Fitting a helical minibinder to the loops of Gloeobacter Gll0992

The site on the Gll0992 protein from Gloeobacter is mostly loop, with polar side chains and exposed backbone lying close to prolines, a leucine and arginines. A binder has to cover the nonpolar patches while giving the polar groups partners that make up for the water it displaces. The candidate here is a 73-residue minibinder that meets the site with two helices.

Target sequence: MKAPRRRAVAMLGSLLTAALLARTGDAQTTVPPKDKAIVLSLQKGGYVLFWRHPKTDPAQADTDTLNLDNIKAQRQLTAEGRSQAKATGESMRALSIPIGKVISSKYSRATEAAQLAGFANAELSLDVSEPQNVPPLEARRRAAELRKLLATKPAAGTNTLIVGHRPNLQDVAGKEFADVAEGEIVVFEPAGGQDFKPVARIPFESWAQWSAK

Starting binder: GLTEEEKAAIRQGMTRVRRASHSFFMDQYDAAARLPDPEESVAGMLLVNAMWTALNVILNRVFQEIQRRLEED

The two are predicted to dock like this:
């Protein structure tokens, strides 16, 4: 009795594995050779992805930094930025990249990006909100909390996604991130305690290319 | 009146002011944190934080007025 059941489970497992590999294989054929290693790593999970919000209108400014509910007083995503957010989320799904916890800045350019990417239940947090608009004491508190997030292993088989701002990364990980572009994702490997290391930087154009047909 | 390009430059200037303010006050805060006397260090960090707060009240009022006038122009 155990032998027939073991063969049936093995056959179902093999069919499911073949179907997953076939789908993953098709998505992988649009991934250039230089990017295949990072895409395979993200498909396994275990990383913390810091996503700088997509394209905003540089002709806008944050003019009411004490009231984040005043959305009209915040720099907003452009139509292109909204398209970038949608495309990034679609690409992650097409490549079967598992996203578990999603944490977003409270600024509308970040929350809207998370929603458009398909993460309607993102946790909104001051810890990853724009630190240039708060007192130094609060900016240092936010940097300490982000450091903990980057050092925290995601739930098994998933990646953590954080949607935030360039100064968040600069305050925690240093000046090498002063040129992180809008829409860029920096991939961190948690190392336990307060430790982490950057392992990749993925510009928006890569996500667009990976989902192109 | 001002062109749309000139209005955009003024708004970008407000962003540059906030960036410069953040950089300056973070440097001053970190310098206070490094003072060897703990009481002087805490007092300095609190002072820097209070100075940032006072400036930010002014900046918010000025930037909101500039934005209002740019919308009218």
């Amino acid at each position: 009795m155990k032998a027939p059941r073991r063969r049936a489970v093995a056959m179902l497992g093999s069919l499911l594995t073949a179907a997953l590999l076939a789908r993953t294989g098709d998505a992988q054929t649009t991934v250039p050779p230089k990017d295949k290693a990072i895409v395979l790593s993200l498909q396994k999970g275990g990383y913390v992805l810091f996503w700088r919000h997509p394209k905003t209108d540089p002709a806008q400014a944050d003019t009411d930094t004490l009231n984040l509910d005043n959305i009209k007083a915040q720099r907003q995503l452009t139509a292109e930025g909204r398209s970038q957010a949608k495309a990034t989320g679609e690409s992650m799904r097409a490549l079967s990249i598992p996203i578990g916890k999603v944490i977003s800045s409270k600024y509308s350019r970040a929350t809207e990006a998370a929603q458009l990417a398909g993460f309607a239940n993102a946790e909104l947090s001051l810890d990853v909100s724009e630190p240039q608009n708060v007192p130094p004491l609060e900016a240092r508190r936010r940097a300490a909390e982000l450091r903990k997030l980057l050092a925290t292993k995601p739930a098994a088989g998933t990646n953590t996604l954080i949607v935030g701002h360039r100064p968040n990364l600069q305050d925690v990980a240093g000046k090498e991130f002063a040129d992180v572009a809008e829409g860029e994702i920096v991939v961190f490997e948690p190392a336990g305690g307060q430790d982490f290391k950057p392992v990749a930087r993925i510009p928006f154009e890569s996500w667009a290319q990976w989902s192109a047909k | 009146g001002l062109t749309e390009e000139e209005k955009a430059a003024i708004r970008q200037g407000m962003t540059r002011v906030r960036r410069a303010s953040h950089s300056f006050f973070m440097d001053q805060y970190d310098a206070a944190a490094r003072l060897p006397d703990p009481e002087e260090s805490v007092a300095g960090m609190l002072l820097v934080n209070a100075m940032w707060t006072a400036l930010n009240v002014i900046l918010n009022r000025v930037f909101q007025e500039i934005q209002r006038r740019l919308e009218e122009d």

All structures and binding outcomes here are computed predictions, and none is measured in an assay.

At the start, the binder's first helix runs from the target's P58–D62 stretch, past Q132, to P136 and R140. Its second helix meets target T63, T65 and N133–L137. Each trial alters the template, meaning the best design so far, and every change names a binder residue.

Trial 1 combines H22Q, Y29F, N49D and Q67E, which likely make a tighter binder than the start. Q22 stays against target Q132, and its backbone hydrogen bond moves from P131 to V134. F29 covers target P136, L137 and R140 as the tyrosine did, so those contacts do not need the hydroxyl. D49 keeps the hydrogen bond to the L137 backbone and adds packing on P135, while position 67 still only grazes target T63. Binder W52 also gains target L66, and binder N60 and Q64 reach D64, though binder Q12 and R19 lose some packing. No single change can take the credit, and all four enter the template.

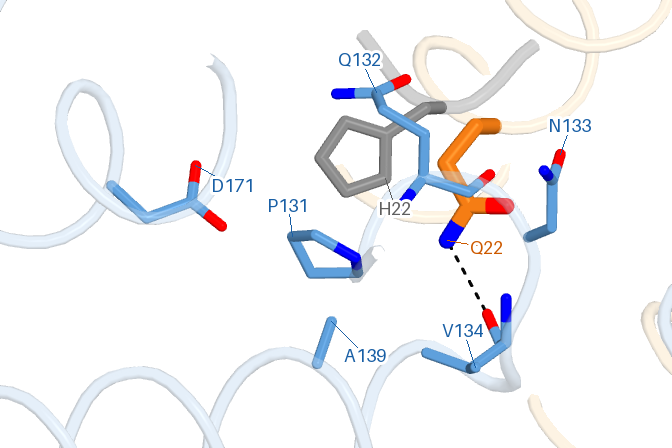
H22Q near target P131, Q132 and V134, with the old side chain in gray, the new one in orange and target residues in blue. Each close-up shows one of several predicted models, with close polar atoms joined by dashes; the description keeps to bonds found in a majority of the models.

Trial 2 grafts R11K onto the template and is predicted to loosen its grip. Lysine keeps the positive charge and rests on target A59 just as arginine does. The losses appear on the second helix, where binder N60 and Q64 leave target D64 and N60 loses a hydrogen bond to T65. The swap may shift how the binder sits, but the local contact does not explain the result. R11 stays.

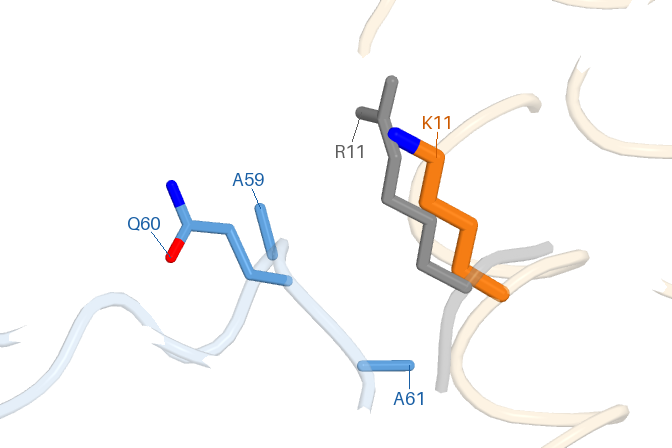
R11K beside target A59, Q60 and A61.

Trial 3 places R18K, M26I, F29H and F63M in the template, and predicted binding shifts very unfavorably. K18 keeps a hydrogen bond to target T65 but loses the one to the D62 backbone. Where M26 lies across target P136, A139 and R140, the shorter, branched isoleucine reaches only P136. H29 gives up R140, and M63 hardly meets T63. Thinner packing at several places plausibly adds up, and the set is dropped.

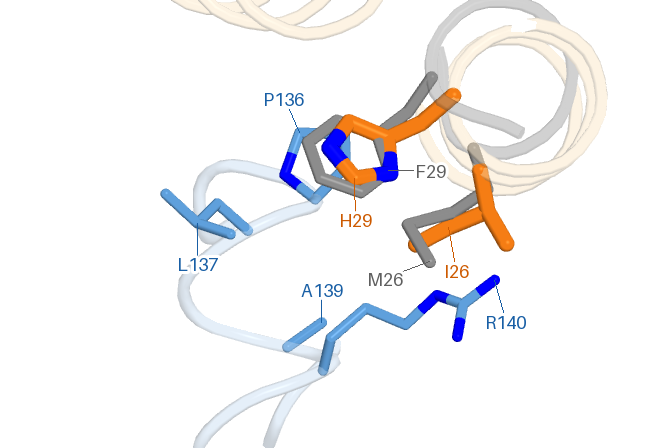
F29H and M26I facing target P136, L137, A139 and R140.

Trial 4 pairs R11F with R18V, for a predicted loss in affinity. F11 spreads from target A59 onto Q60 and A61. V18 cannot make the arginine's hydrogen bonds to D62 and T65, and only brushes Q132 and N133. Binder N56 and E67 gain hydrogen bonds to the target, while W52 comes off target L66. The added contacts evidently do not make up for the costs, which cannot be assigned to either change alone. The template stands.

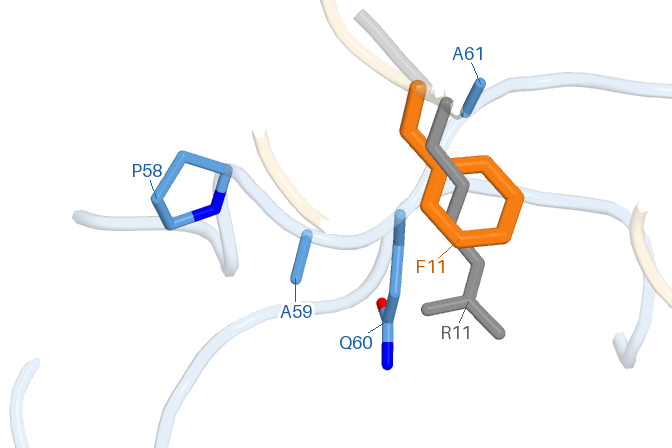
R11F along target P58 to A61.

In trial 5, A8G and F63Y likely leave the binder neither tighter nor looser. Glycine removes the methyl group that rests on target A59, and tyrosine packs on T63 much as phenylalanine does. Both changes may be harmless, or small effects may cancel. Neither is adopted here.

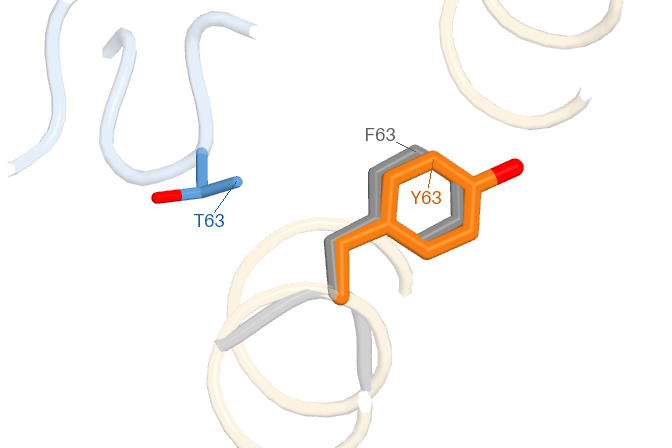
F63Y next to target T63.

Trial 6 grafts on R18T together with F63Y and improves the modelled grip. Y63 again sits on target T63. T18 gives up the hydrogen bonds to D62 and T65 and lies just within reach of Q132 and N133, so the contacts offer no obvious source for the gain. Since F63Y was part of a neutral pair in trial 5, R18T is the likelier cause, though it is not tested alone. A small polar residue may cost less to seat here than a long, charged one. Both changes join the template.

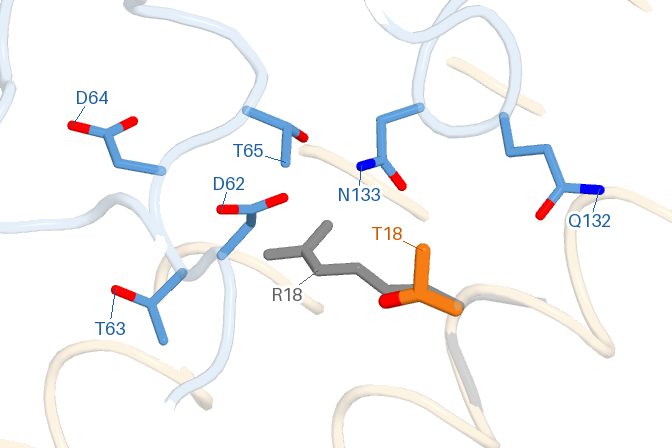
R18T between target D62–T65 and target Q132 and N133.

Trial 7 brings in F25L, W52L, N60Q and E71P, and expected binding falls sharply. The variant has no reliable bound structure, so only the old contacts can be read. W52 spans target L66 and N133–P136, a surface that leucine is probably too small to cover. N60 hydrogen bonds to D64 and T65, and a longer amide could overshoot them. F25 only skims P136 and E71 has no lasting target contact, although proline could disturb the end of the helix. Any of these may contribute, and none is kept.

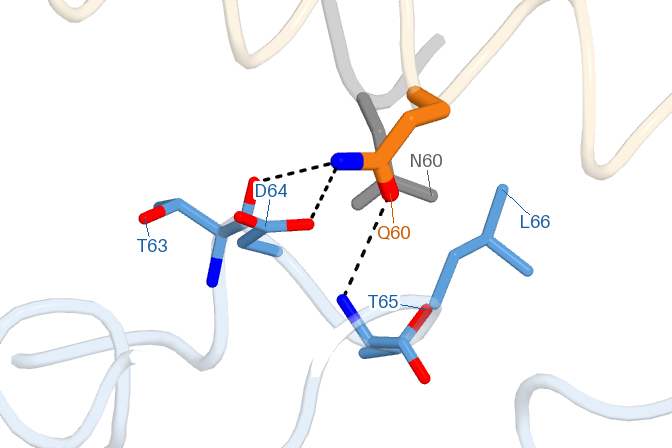
N60Q beside target T63, D64, T65 and L66.

Trial 8, with T18R, R19V, F29L and Q64T, gives a large loss in predicted affinity. The restored R18 regains its hydrogen bond to the target's D62 backbone, and position 19 remains at the fringe of Q132. L29 keeps P136 and L137 but misses R140. The short T64 loses the glutamine's hydrogen bonds to target T63 and D64, and binder Q12 also lets go of the P58 backbone. A weaker hold at both ends of the site is a reasonable reading. The template is retained.

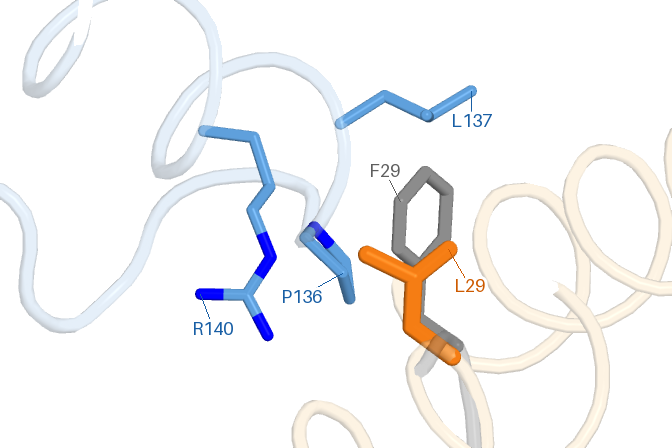
F29L against target P136, L137 and R140.

Trial 9 introduces R19N and M26L, which likely make a much looser binder. N19, like the arginine, has little contact with target Q132. L26 keeps only P136, losing A139 and R140 just as isoleucine did in trial 3, and binder D49 slips off target P135. The repeated pattern suggests that methionine's unbranched reach matters, although neither trial isolates it. Both changes are discarded.

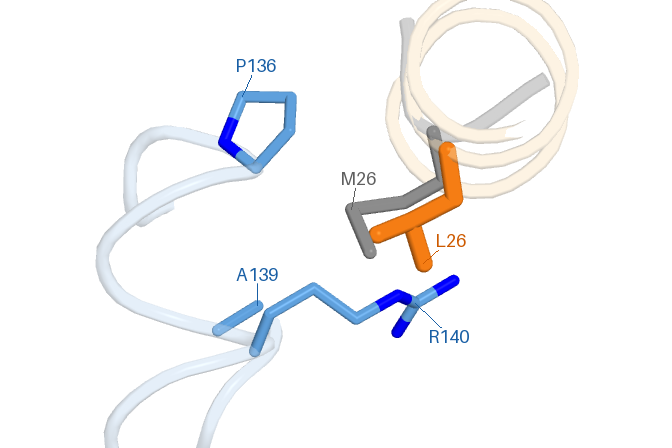
M26L facing target P136, A139 and R140.

Trial 10 grafts on Q12L alone and weakens the computed grip. The glutamine hydrogen bonds to the backbone of target P58, which a leucine side chain cannot do, and L12 is left scarcely in contact. Binder Q22 picks up a bond to the target's P131 backbone, apparently without compensating. Position 12 seems to need a polar partner for the loop, so Q12 stays.

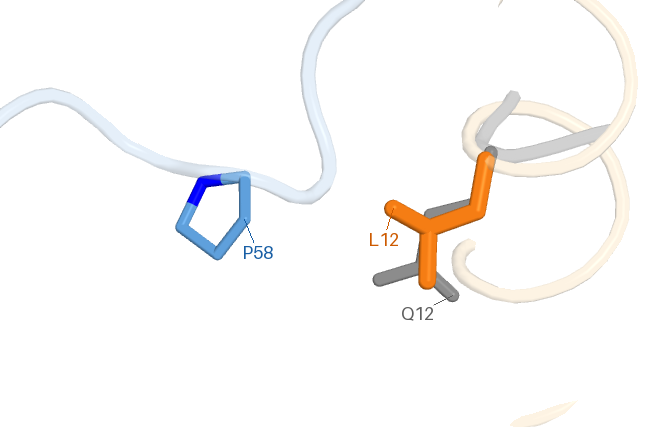
Q12L next to target P58.

Trial 11 places Q22H in the template and shifts predicted binding favorably. This restores the starting residue. H22 packs on target Q132 and does without the glutamine's hydrogen bond to the V134 backbone. The rigid, flat ring may fit Q132 better, but the contacts alone do not account for the gain. The result also suggests that trial 1 owed its improvement to its other changes. H22 enters the template.

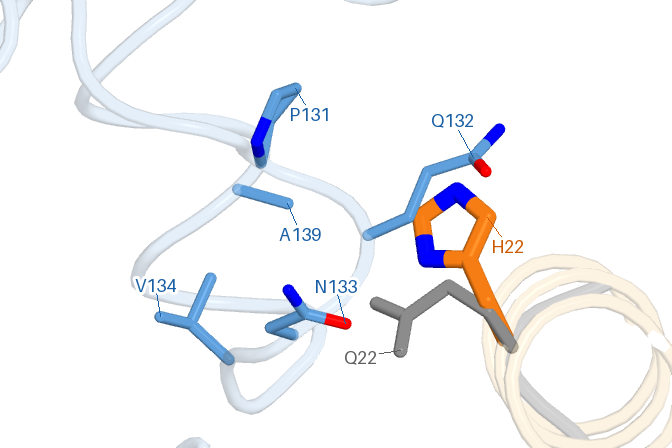
Q22H near target P131 to V134.

Trial 12 tests A8Q, T18V, F25Y and V48P, and expected affinity drops steeply. No dependable placement on the target emerges. In the template, A8 rests on target A59, T18 lies at the edge of Q132 and N133, and F25 and V48 both graze P136. Proline inside the second helix is a natural suspect, because it removes a backbone hydrogen bond donor next to D49 and one turn from W52. The other changes cannot be cleared, and all are set aside.

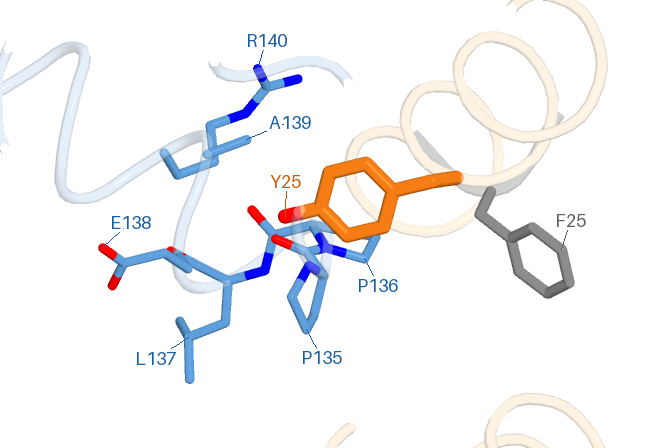
F25Y near target P135 to R140, with the variant laid onto the earlier design's pose.

In trial 13, R11M, R19E, F29M and D30L likely make the binder far looser. M11 keeps target A59, and M29 keeps P136 and L137. E19 packs on Q132 and removes a positive charge from near target R75 and R166, which ought to help. L30, however, loses the salt bridge to target R140 and finds no steady replacement, while binder M26 also leaves R140 and V57 leaves L66. Releasing R140 is a plausible cost, though its share is unknown. Nothing carries forward.

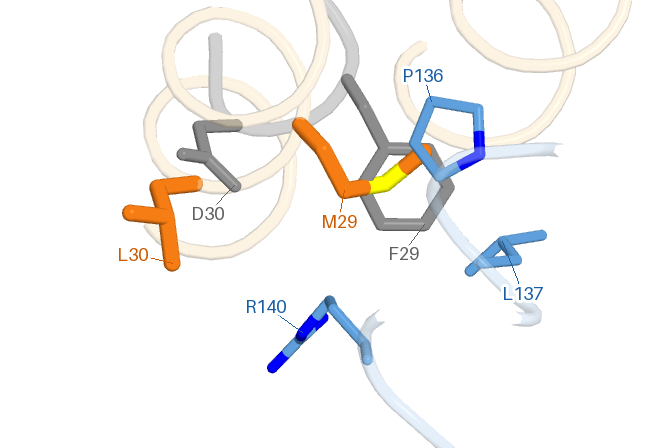
F29M and D30L beside target P136, L137 and R140.

Trial 14 grafts on M14H and F29M and greatly loosens the predicted grip. Position 14 remains marginal to target A61 and T63, now brushing D62 as well. M29 reaches R140 in addition to P136 and L137, so touching that arginine is not enough in itself. Binder T18 and H22 gain contacts around target P131 and Q132, but D49 loses P135, and both W52 and V57 lose L66. The pair may unseat the second helix, and it is not kept.

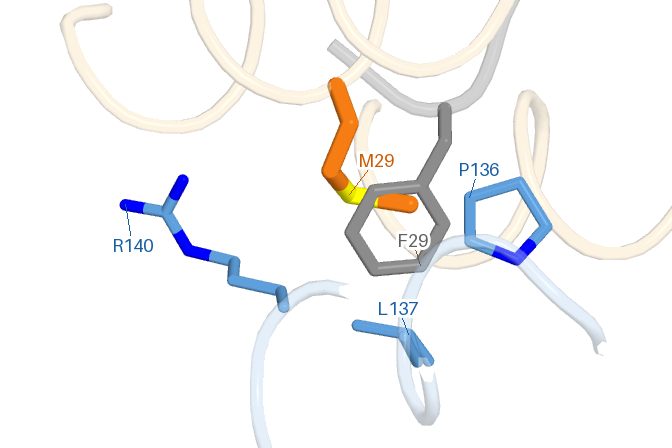
F29M against target P136, L137 and R140.

Trial 15 places F25M alone in the template, and modelled binding shifts strongly for the worse. Both side chains make only glancing contact with target P136. Farther away, binder W52 loses target L66, and N60 loses its packing on D64 and its bond to the T65 backbone. The phenyl ring may therefore brace the binder's own helices and so position the residues that meet the target. That reading also fits the poor predictions for the variants carrying leucine or tyrosine here. F25 stays.

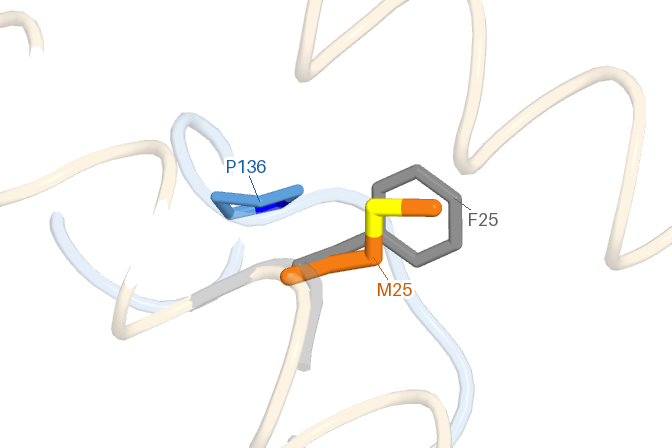
F25M next to target P136.

The best design overall is the template from trial 11, predicted to bind far better than the start, with a confidently modelled interface. It carries R18T, Y29F, N49D, F63Y and Q67E.

Final binder: GLTEEEKAAIRQGMTRVTRASHSFFMDQFDAAARLPDPEESVAGMLLVDAMWTALNVILNRVYQEIERRLEED

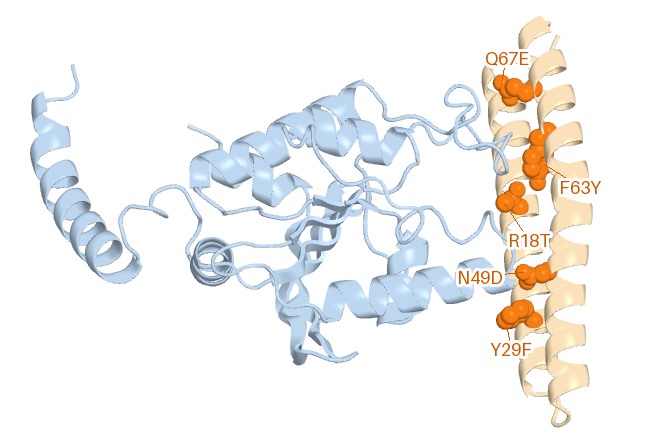
The whole final complex, with the target in pale blue, the binder in pale orange and side chains that differ from the start as orange spheres.

The predictions favor a binder that covers the target's P135–R140 patch with long or aromatic side chains: M26 across P136, A139 and R140, F29 on P136 and L137, and W52 bridging N133–P136 to L66, which V57 also touches. Binder D30 supplies a salt bridge to target R140, and D49 sits at P135 and L137. Along the target's loops they favor amides at binder positions 12, 60 and 64 that hydrogen bond to the P58, T65 and T63 backbone, with an aromatic residue at 63 and, more tentatively, threonine at 18.

Single changes give the clearest predicted preferences: arginine over lysine at 11, glutamine over leucine at 12, histidine over glutamine at 22 and phenylalanine over methionine at 25. Combined changes argue less directly against branched residues at 26, replacing F29 or D30, shrinking W52 or Q64, and putting proline in the second helix. Binder R19 remains near like charges on the target, but every variant replacing it carries other changes and is predicted to bind much worse, so that position is unresolved.